# A helical minibinder against an archaeal protein-tyrosine-phosphatase

The starting design is a 66-residue minibinder that rests two helices against its target, a protein-tyrosine-phosphatase from Archaea. All structures and binding effects described here are computed predictions rather than measurements.

Target sequence, which may be one domain of the protein: MGKIGVLFVCYGNICRSPMAEFVFRKLLDEEGLADRFYVASAATSGDHIGDPVDSRAAAELRMHGISCEGKRGRRLKRSDFTDYDYIVGMDNRNMEYIRWTAPAEPTCEISMLMDHADGGEVADPYYTGDFGRTYRDVSRGCRALLDHIREEHPELMG

Starting binder sequence: SAEEIIRAHARLRSAYWDLTDAVERRLERSGGGSPADVRLRESHEAFLREFDKVDQAAFALMLAQQ

Predicted structure:
Amino acid sequence: MGKIGVLFVCYGNICRSPMAEFVFRKLLDEEGLADRFYVASAATSGDHIGDPVDSRAAAELRMHGISCEGKRGRRLKRSDFTDYDYIVGMDNRNMEYIRWTAPAEPTCEISMLMDHADGGEVADPYYTGDFGRTYRDVSRGCRALLDHIREEHPELMG
Amino acid sequence: SAEEIIRAHARLRSAYWDLTDAVERRLERSGGGSPADVRLRESHEAFLREFDKVDQAAFALMLAQQ
Repeated sequence: MGKIGVLFVCYGNICRSPMAEFVFRKLLDEEGLADRFYVASAATSGDHIGDPVDSRAAAELRMHGISCEGKRGRRLKRSDFTDYDYIVGMDNRNMEYIRWTAPAEPTCEISMLMDHADGGEVADPYYTGDFGRTYRDVSRGCRALLDHIREEHPELMG
Repeated sequence: SAEEIIRAHARLRSAYWDLTDAVERRLERSGGGSPADVRLRESHEAFLREFDKVDQAAFALMLAQQ
């Protein structure tokens, strides 16, 4: 209960949600809030269980001074809905899967990342090839998400 | 019916998530580094990949109901 749990979710857990996880961790570090949060990411599918972050996503993160070393893909699991306070999808298909998996009365807040900002989805760079755009969208969304969480947890303002 | 399949799958999912939780708690307690722990993790991950195939099919069926 001393930490706020944030779980980012995408289809494969090798591109978008790991980028969001590590971008959010960097933002928390910059705000002096890292010790107040528990941040992770997971997949809606089993396609990449145990796989490292996609090399192109990792390279994009490195260009911004962010390491994701050691991250391995994992599947969303039932206990995530009790262990995390915020579960955040990247696109509408992620949201459909998350809500389908969630317990009837979840104790966590379920949202889509860009709904905290200017709306829309984070497109899947596995198919678009545009990891720079994904980084920019994820960064904008993560900043907005942190602002939202701080509004709900005023003690974090200090 | 599709609804019956989706509901049956939901019950199976519950049991499967309980198993996943138990495996992960055991690995957390043991540290996860022993050869037995590595084998358990690998076996569980392989099982999750097979479960995922059924789960994705059930999800697709659920979406088709809309």

On binder helix 1, H9 touches target W100, and R13 reaches target Y97, W100 and T101. Farther along, W17 lies against target K77 and R78, and E24 forms a salt bridge with that same lysine.

On binder helix 2, E45, L48 and R49 gather around target I49, while D52 and Q56 hydrogen-bond to the backbone of the same loop. Binder D52 and D55 both pair with target R75. Toward the end of the helix, A58, F59, M62 and L63 cover a helical patch formed by target R93, E96, Y97 and W100.

Each mutant is made from the best design so far, called the parent, and is compared with it.

## Helix 1 and the surface it faces

A first look at binder edit I6L suggests that it helps predicted binding. Neither isoleucine nor leucine keeps a steady contact with the target from this early position in helix 1, so the contacts do not explain the gain. Leucine generally suits a helix better than the beta-branched isoleucine, which may contribute. L6 is carried forward.

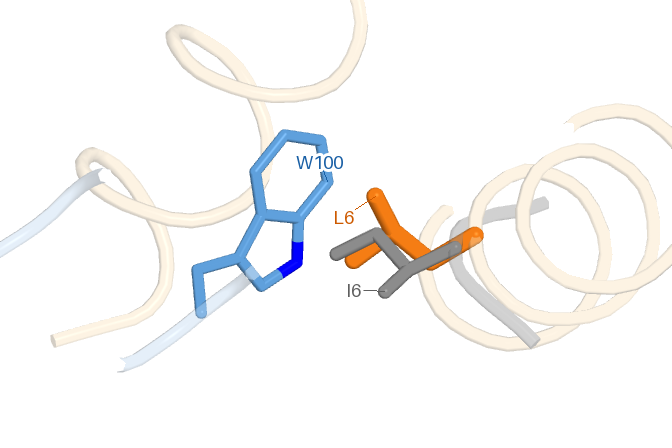
Binder edit I6L is shown with target W100, with the old side chain in gray, the new one in orange and the target in blue. Here and below, any dashes link polar atoms that lie close in one sampled model; the text goes by what most predictions agree on, which may be fewer bonds.

The call for R13N with D21T is that predicted binding is sharply down. Binder R13 hydrogen-bonds to target Y97 and T101 and lies against W100 and T101, whereas the shorter asparagine holds no lasting contact. Binder D21 only grazes target S79, and threonine gives up even that. Losing the arginine's reach is a plausible cause, but the two edits are not separated. The parent stays.

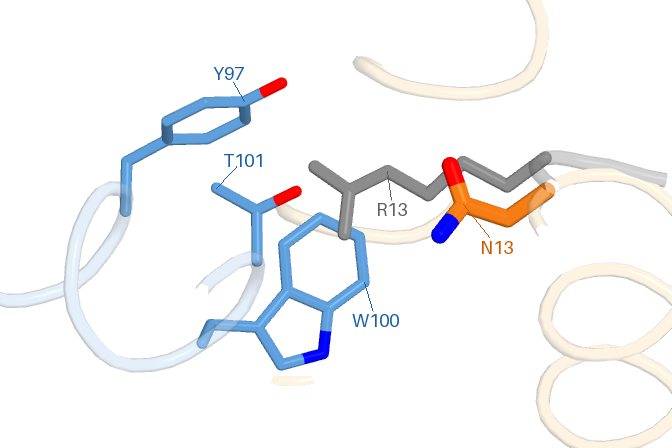
Binder edit R13N is shown with target Y97, W100 and T101.

The W17D mutant is assessed next, and its modelled binding is stronger than the parent's. Tryptophan rests against target K77, R78 and T101. Aspartate keeps the K77 and R78 contacts and adds a hydrogen bond to the R78 backbone. Binder D21 now forms a salt bridge with target K77 and a hydrogen bond to S79, and binder D55 settles against target Y97, although binder R13 loses its hydrogen bond to target T101. A small acid probably suits this basic stretch better than a bulky ring. D17 joins the parent.

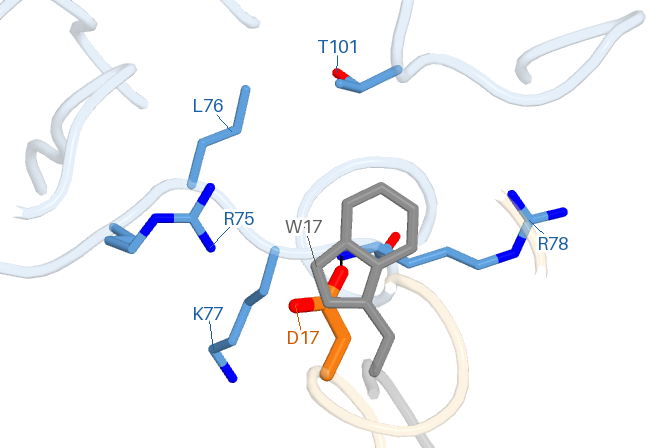
Binder edit W17D is shown with target R75, L76, K77, R78 and T101.

## Helix 2 and the contact at target K77

Combining D52E and L63F gives a large loss in predicted affinity. In the parent, binder D52 sits against target S45 and G46 and pairs with R75, while binder L63 lies over target R93 and E96. The mutant cannot be placed reliably on the target, so its contacts are unknown. Both edits add bulk, and either could be responsible. Neither is kept.

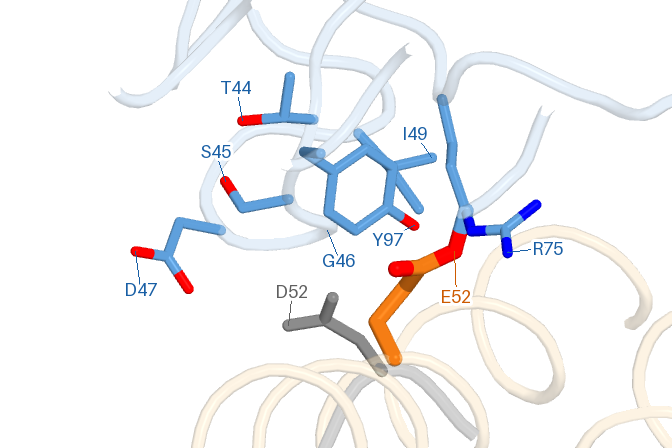
Binder edit D52E is shown with target T44, S45, G46, D47, I49, R75 and Y97.

In brief, F59I seems to hurt predicted binding badly. The binder's phenylalanine spans target R93, E96, Y97 and W100, and with isoleucine no dependable bound arrangement emerges. A flat ring may cover this partly aromatic patch in a way that a short, branched side chain cannot. The parent keeps F59.

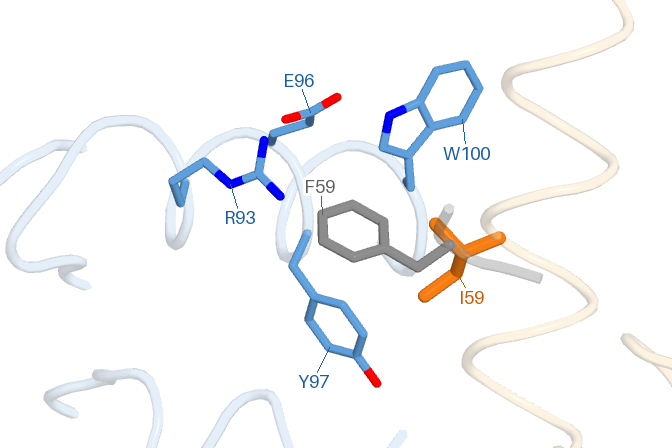
Binder edit F59I is shown with target R93, E96, Y97 and W100.

For E24D with D52G, the computed call is that binding is up. Binder position 24 keeps its salt bridge to target K77 with the shorter acid. Glycine at 52 only brushes target G46, giving up the aspartate's backbone hydrogen bond there and its salt bridge to target R75. It also removes a negative charge close to target D47, and binder D17 now pairs with target R75. Relief of charge repulsion could explain the gain, though this mutant alone cannot assign the credit. Both edits are carried forward.

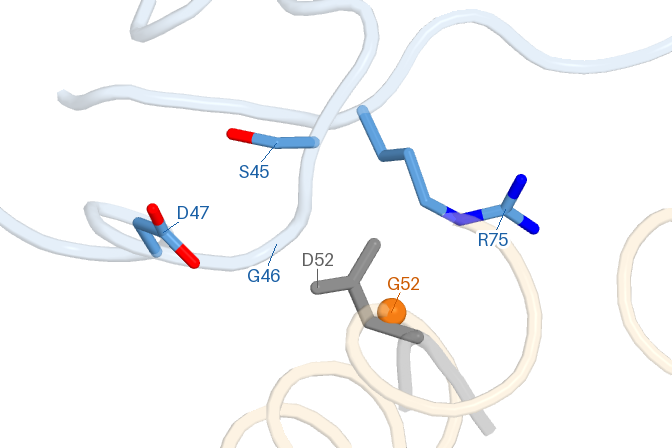
Binder edit D52G is shown with target S45, G46, D47 and R75.

Pairing L48S with F59R brings a steep drop in predicted affinity. Binder L48 has only glancing contact with target G46, I49 and R75, and serine settles against I49. Arginine at 59 still touches target Y97 and W100 and forms a salt bridge with E96, but it puts a positive charge near target R93. Binder Y16 gains a contact with target R75, while binder Q56, A58 and L63 lose theirs with target S45, W100 and R93, respectively. Repulsion and looser packing may outweigh the new salt bridge, although the serine's share is unknown. The parent is unchanged.

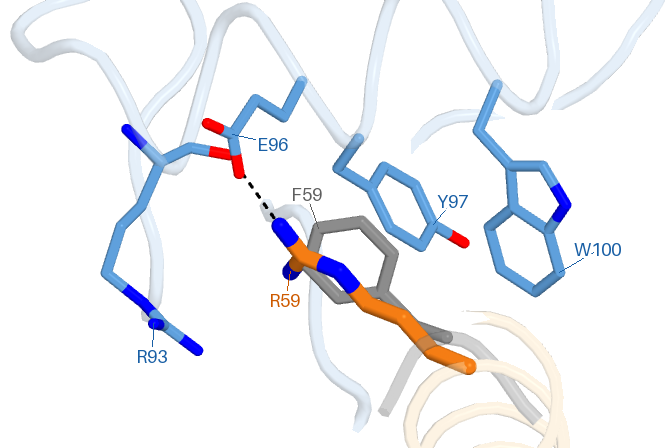
Binder edit F59R is shown with target R93, E96, Y97 and W100.

On a quick reading, D24E looks neutral for predicted binding. Either acid forms the salt bridge to target K77, perhaps because lysine is flexible enough to meet both lengths. Since this edit undoes half of the earlier E24D and D52G pair, it points to D52G as the source of that gain. The parent retains D24.

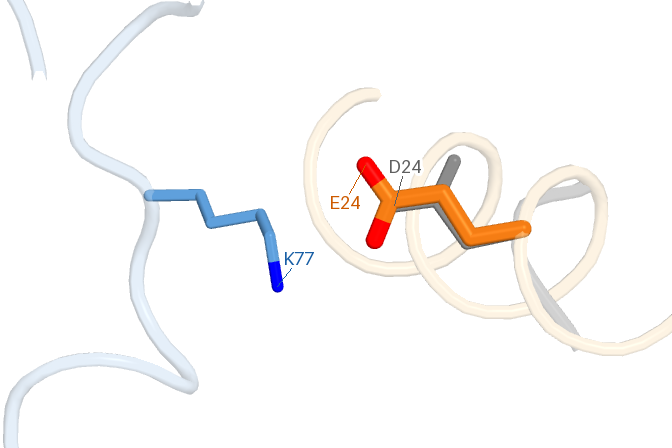
Binder edit D24E is shown with target K77.

The verdict on G52Y is that expected binding is down. Where glycine merely skims target G46, tyrosine lies against G46, I49 and R75 and hydrogen-bonds to that arginine. Binder F51, however, loses its own contact with target R75. The ring may crowd a space that is better left open, and its added contacts bring no net benefit. G52 stays.

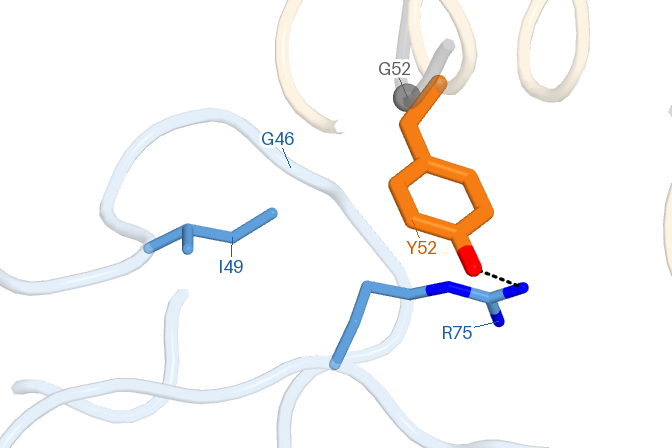
Binder edit G52Y is shown with target G46, I49 and R75.

## Around target W100 and the I49 loop

The mutant considered here is R13H, and its predicted binding is far weaker than the parent's. Binder R13 rests against target T101 in the current parent. Histidine instead hydrogen-bonds to target R75, and binder S14 loses its hydrogen bond to target R78. The short ring apparently cannot stand in for a long, flexible side chain, and the edit is dropped.

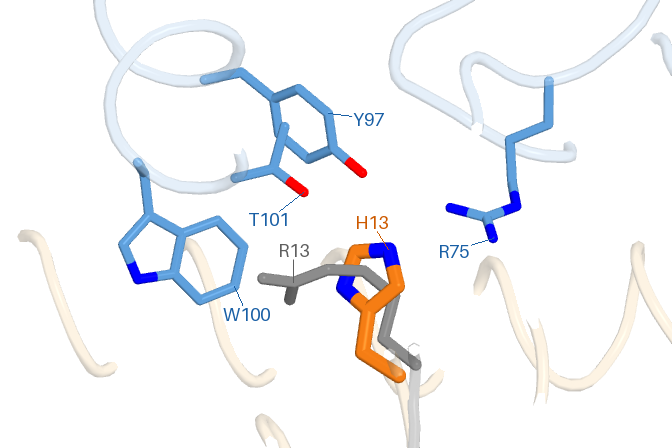
Binder edit R13H is shown with target R75, Y97, W100 and T101.

F59L leads to a large loss of computed affinity. Leucine keeps the contacts with target Y97 and W100 but lacks the phenylalanine's contacts with R93 and E96. The salt bridge from binder D17 to target R75 also goes, as does the packing of binder Q56 against target S45 and binder L63 against target R93. Hydrophobic character alone seems insufficient here, and F59 remains.

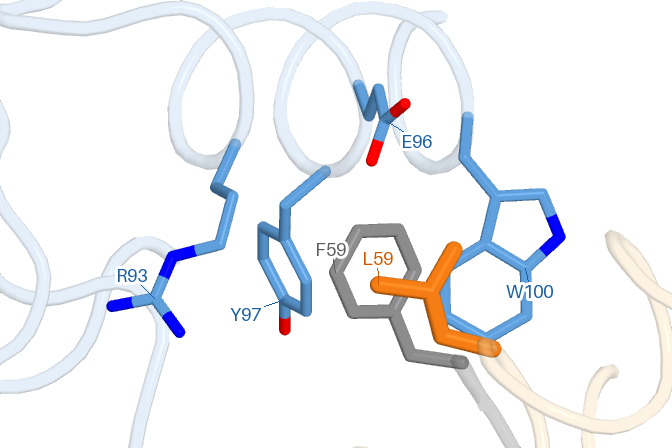
Binder edit F59L is shown with target R93, E96, Y97 and W100.

In short, R49D with M62I appears to weaken modelled binding greatly. Binder R49 lies along target I49 and hydrogen-bonds to its backbone, whereas aspartate makes only faint contact with target G46, D47 and I49. Binder position 62 touches target W100 with either side chain, and binder R13 now touches it too. Trading a backbone hydrogen bond for an acid near target D47 is a plausible cost, but an effect of M62I cannot be excluded. Both edits are set aside.

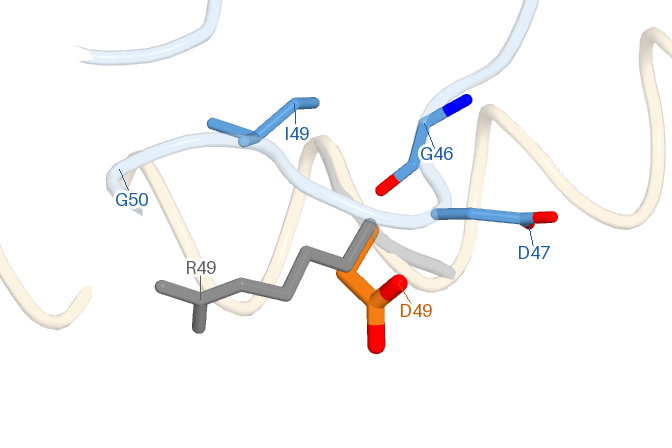
Binder edit R49D is shown with target G46, D47, I49 and G50.

## Helix 1 beside target R78 and T101

For D18I with D21S, the prediction is that binding goes down. In the parent, binder D18 pairs with target R78, and binder D21 pairs with target K77 and hydrogen-bonds to S79. Neither replacement stays in touch with the target. Nearby, binder D17 loses its salt bridge to target R75, its contact with K77 and its hydrogen bond to the R78 backbone. The acids may support one another as a group, though the cost of each edit is unresolved. The parent keeps both aspartates.

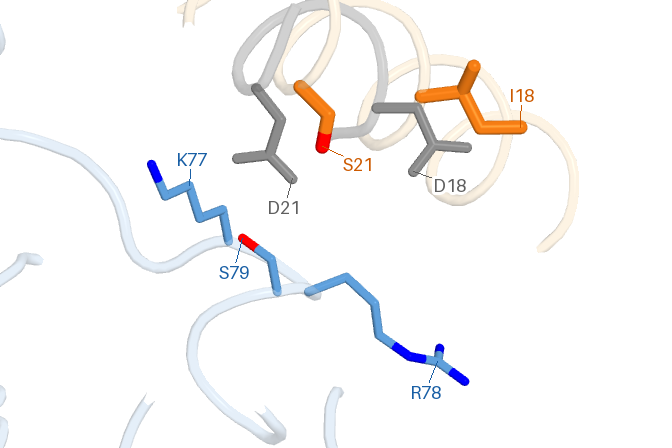
Binder edits D18I and D21S are shown with target K77, R78 and S79.

Next comes the S14D mutant, whose computed binding is about on par with the parent's. Serine touches target R78 and hydrogen-bonds to it, and aspartate keeps the contact while forming a salt bridge. Binder D18 already pairs with this arginine, so another acid may have little to add. S14 stays.

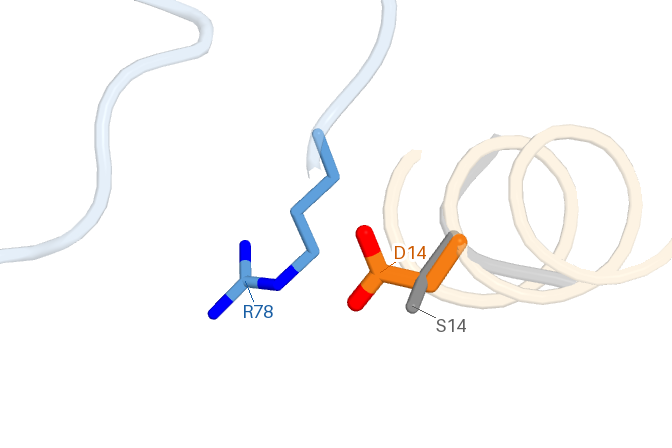
Binder edit S14D is shown with target R78.

With R13Q, predicted affinity falls. Glutamine replaces the arginine's packing against target T101 with a hydrogen bond to it, and binder D18 loses its salt bridge to target R78. As with histidine, the edit disturbs a neighbouring contact, which suggests that position 13 helps set how helix 1 sits. The edit is not kept.

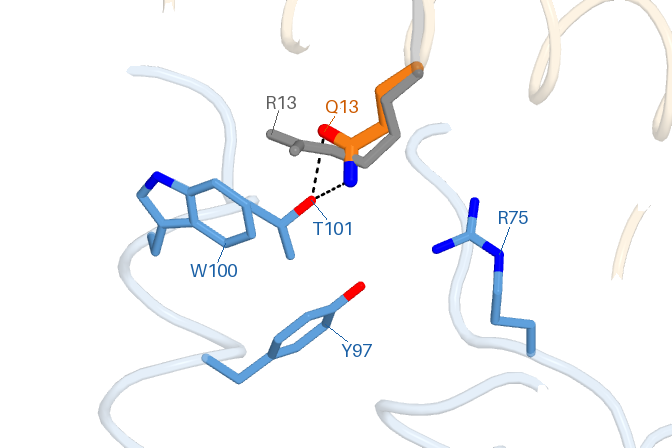
Binder edit R13Q is shown with target R75, Y97, W100 and T101.

A quick look at R13F suggests severe harm to predicted binding. Phenylalanine keeps the contact with target T101 and adds one with R78. However, binder D17 no longer lies against target R78, binder D18 loses its salt bridge there, and binder D21 loses its hydrogen bond to target S79. The ring may intrude on this polar network. Glutamine, the least costly replacement, is also the most like arginine in being flexible, fairly long and polar. R13 remains.

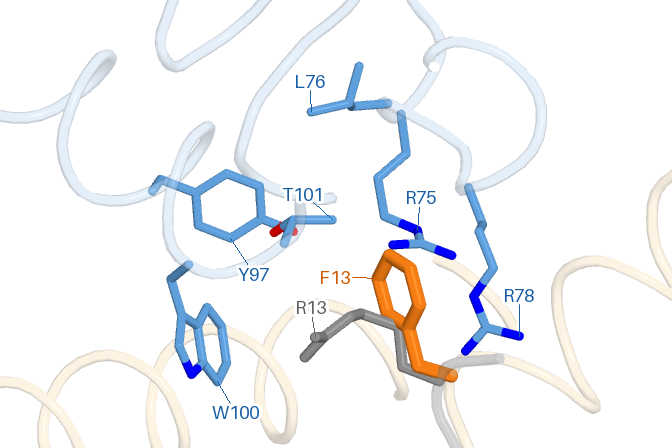
Binder edit R13F is shown with target R75, L76, R78, Y97, W100 and T101.

## Helix 2 over target R93 and E96

The call on L63I is that modelled binding is essentially flat. Leucine rests against target R93, while isoleucine only grazes R93 and E96, and binder R13 picks up a contact with target W100. This position at the edge of the patch seems to tolerate a change of branching. The parent keeps L63.

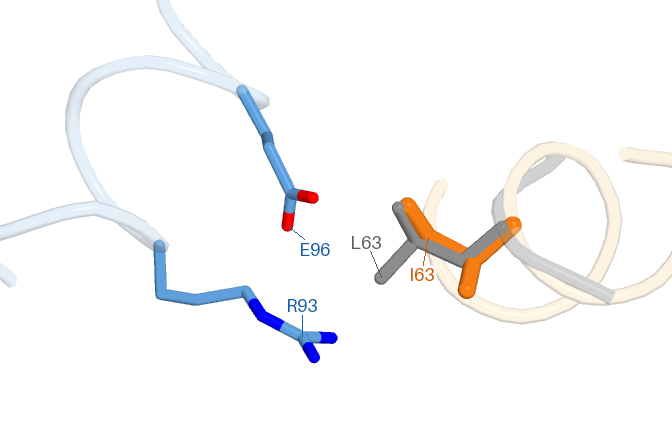
Binder edit L63I is shown with target R93 and E96.

When the F59Y mutant is assessed, its expected binding is much weaker than the parent's. Tyrosine retains the contacts with target E96, Y97 and W100 and adds a hydrogen bond to E96. Yet both it and binder L63 lose touch with target R93, and binder Q56 comes away from target S45. Accommodating the hydroxyl may shift the ring and its neighbours out of a close fit. The edit is discarded.

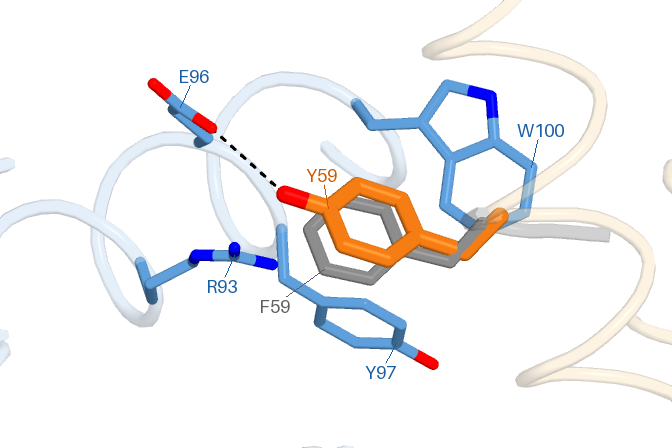
Binder edit F59Y is shown with target R93, E96, Y97 and W100.

F59V yields a large loss in predicted affinity. The modelled complex is too uncertain to show what becomes of the contacts with target R93, E96, Y97 and W100. Valine is smaller still than isoleucine and leucine, and probably cannot span the patch. The parent stands.

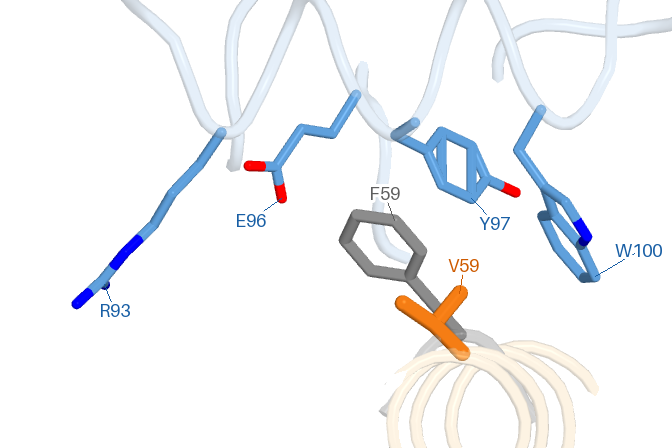
Binder edit F59V is shown with target R93, E96, Y97 and W100.

## The interface as a whole

The best design overall carries I6L, W17D, E24D and D52G. It is predicted to bind far better than the starting design, and its interface is modelled with confidence.

Final binder sequence: SAEEILRAHARLRSAYDDLTDAVDRRLERSGGGSPADVRLRESHEAFLREFGKVDQAAFALMLAQQ

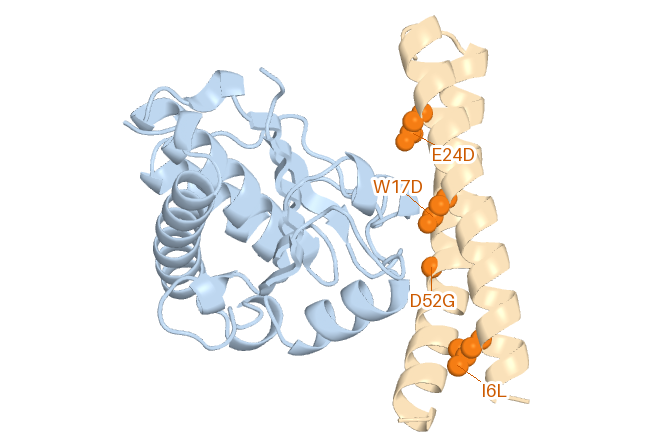
The whole final complex is shown with the target in pale blue, the binder in pale orange and the side chains that differ from the start as orange spheres.

Over the target's helical patch of R93, E96, Y97 and W100, the predictions favor phenylalanine at binder position 59, with binder H9, A58, M62 and L63 also touching the patch. Aliphatic replacements and tyrosine are all strongly disfavored at 59, as is arginine in the one pairing tried. Beside target T101, the predictions favor the long, flexible arginine at binder position 13 over shorter polar side chains or rings.

Along target R75, K77, R78 and S79, they favor a row of acids on helix 1: aspartate rather than tryptophan at 17, the aspartate pair at 18 and 21, and either acid at 24. A further acid at 14 makes little difference. Away from the interface, leucine is preferred to isoleucine at binder position 6.

At the target loop from T44 to G50, they favor glycine at binder position 52 over aspartate or a bulky tyrosine, with binder R49 and Q56 supplying hydrogen bonds to the loop's backbone. Acids close to target D47 appear best avoided, as do side chains that gain a contact of their own while displacing those of their neighbours.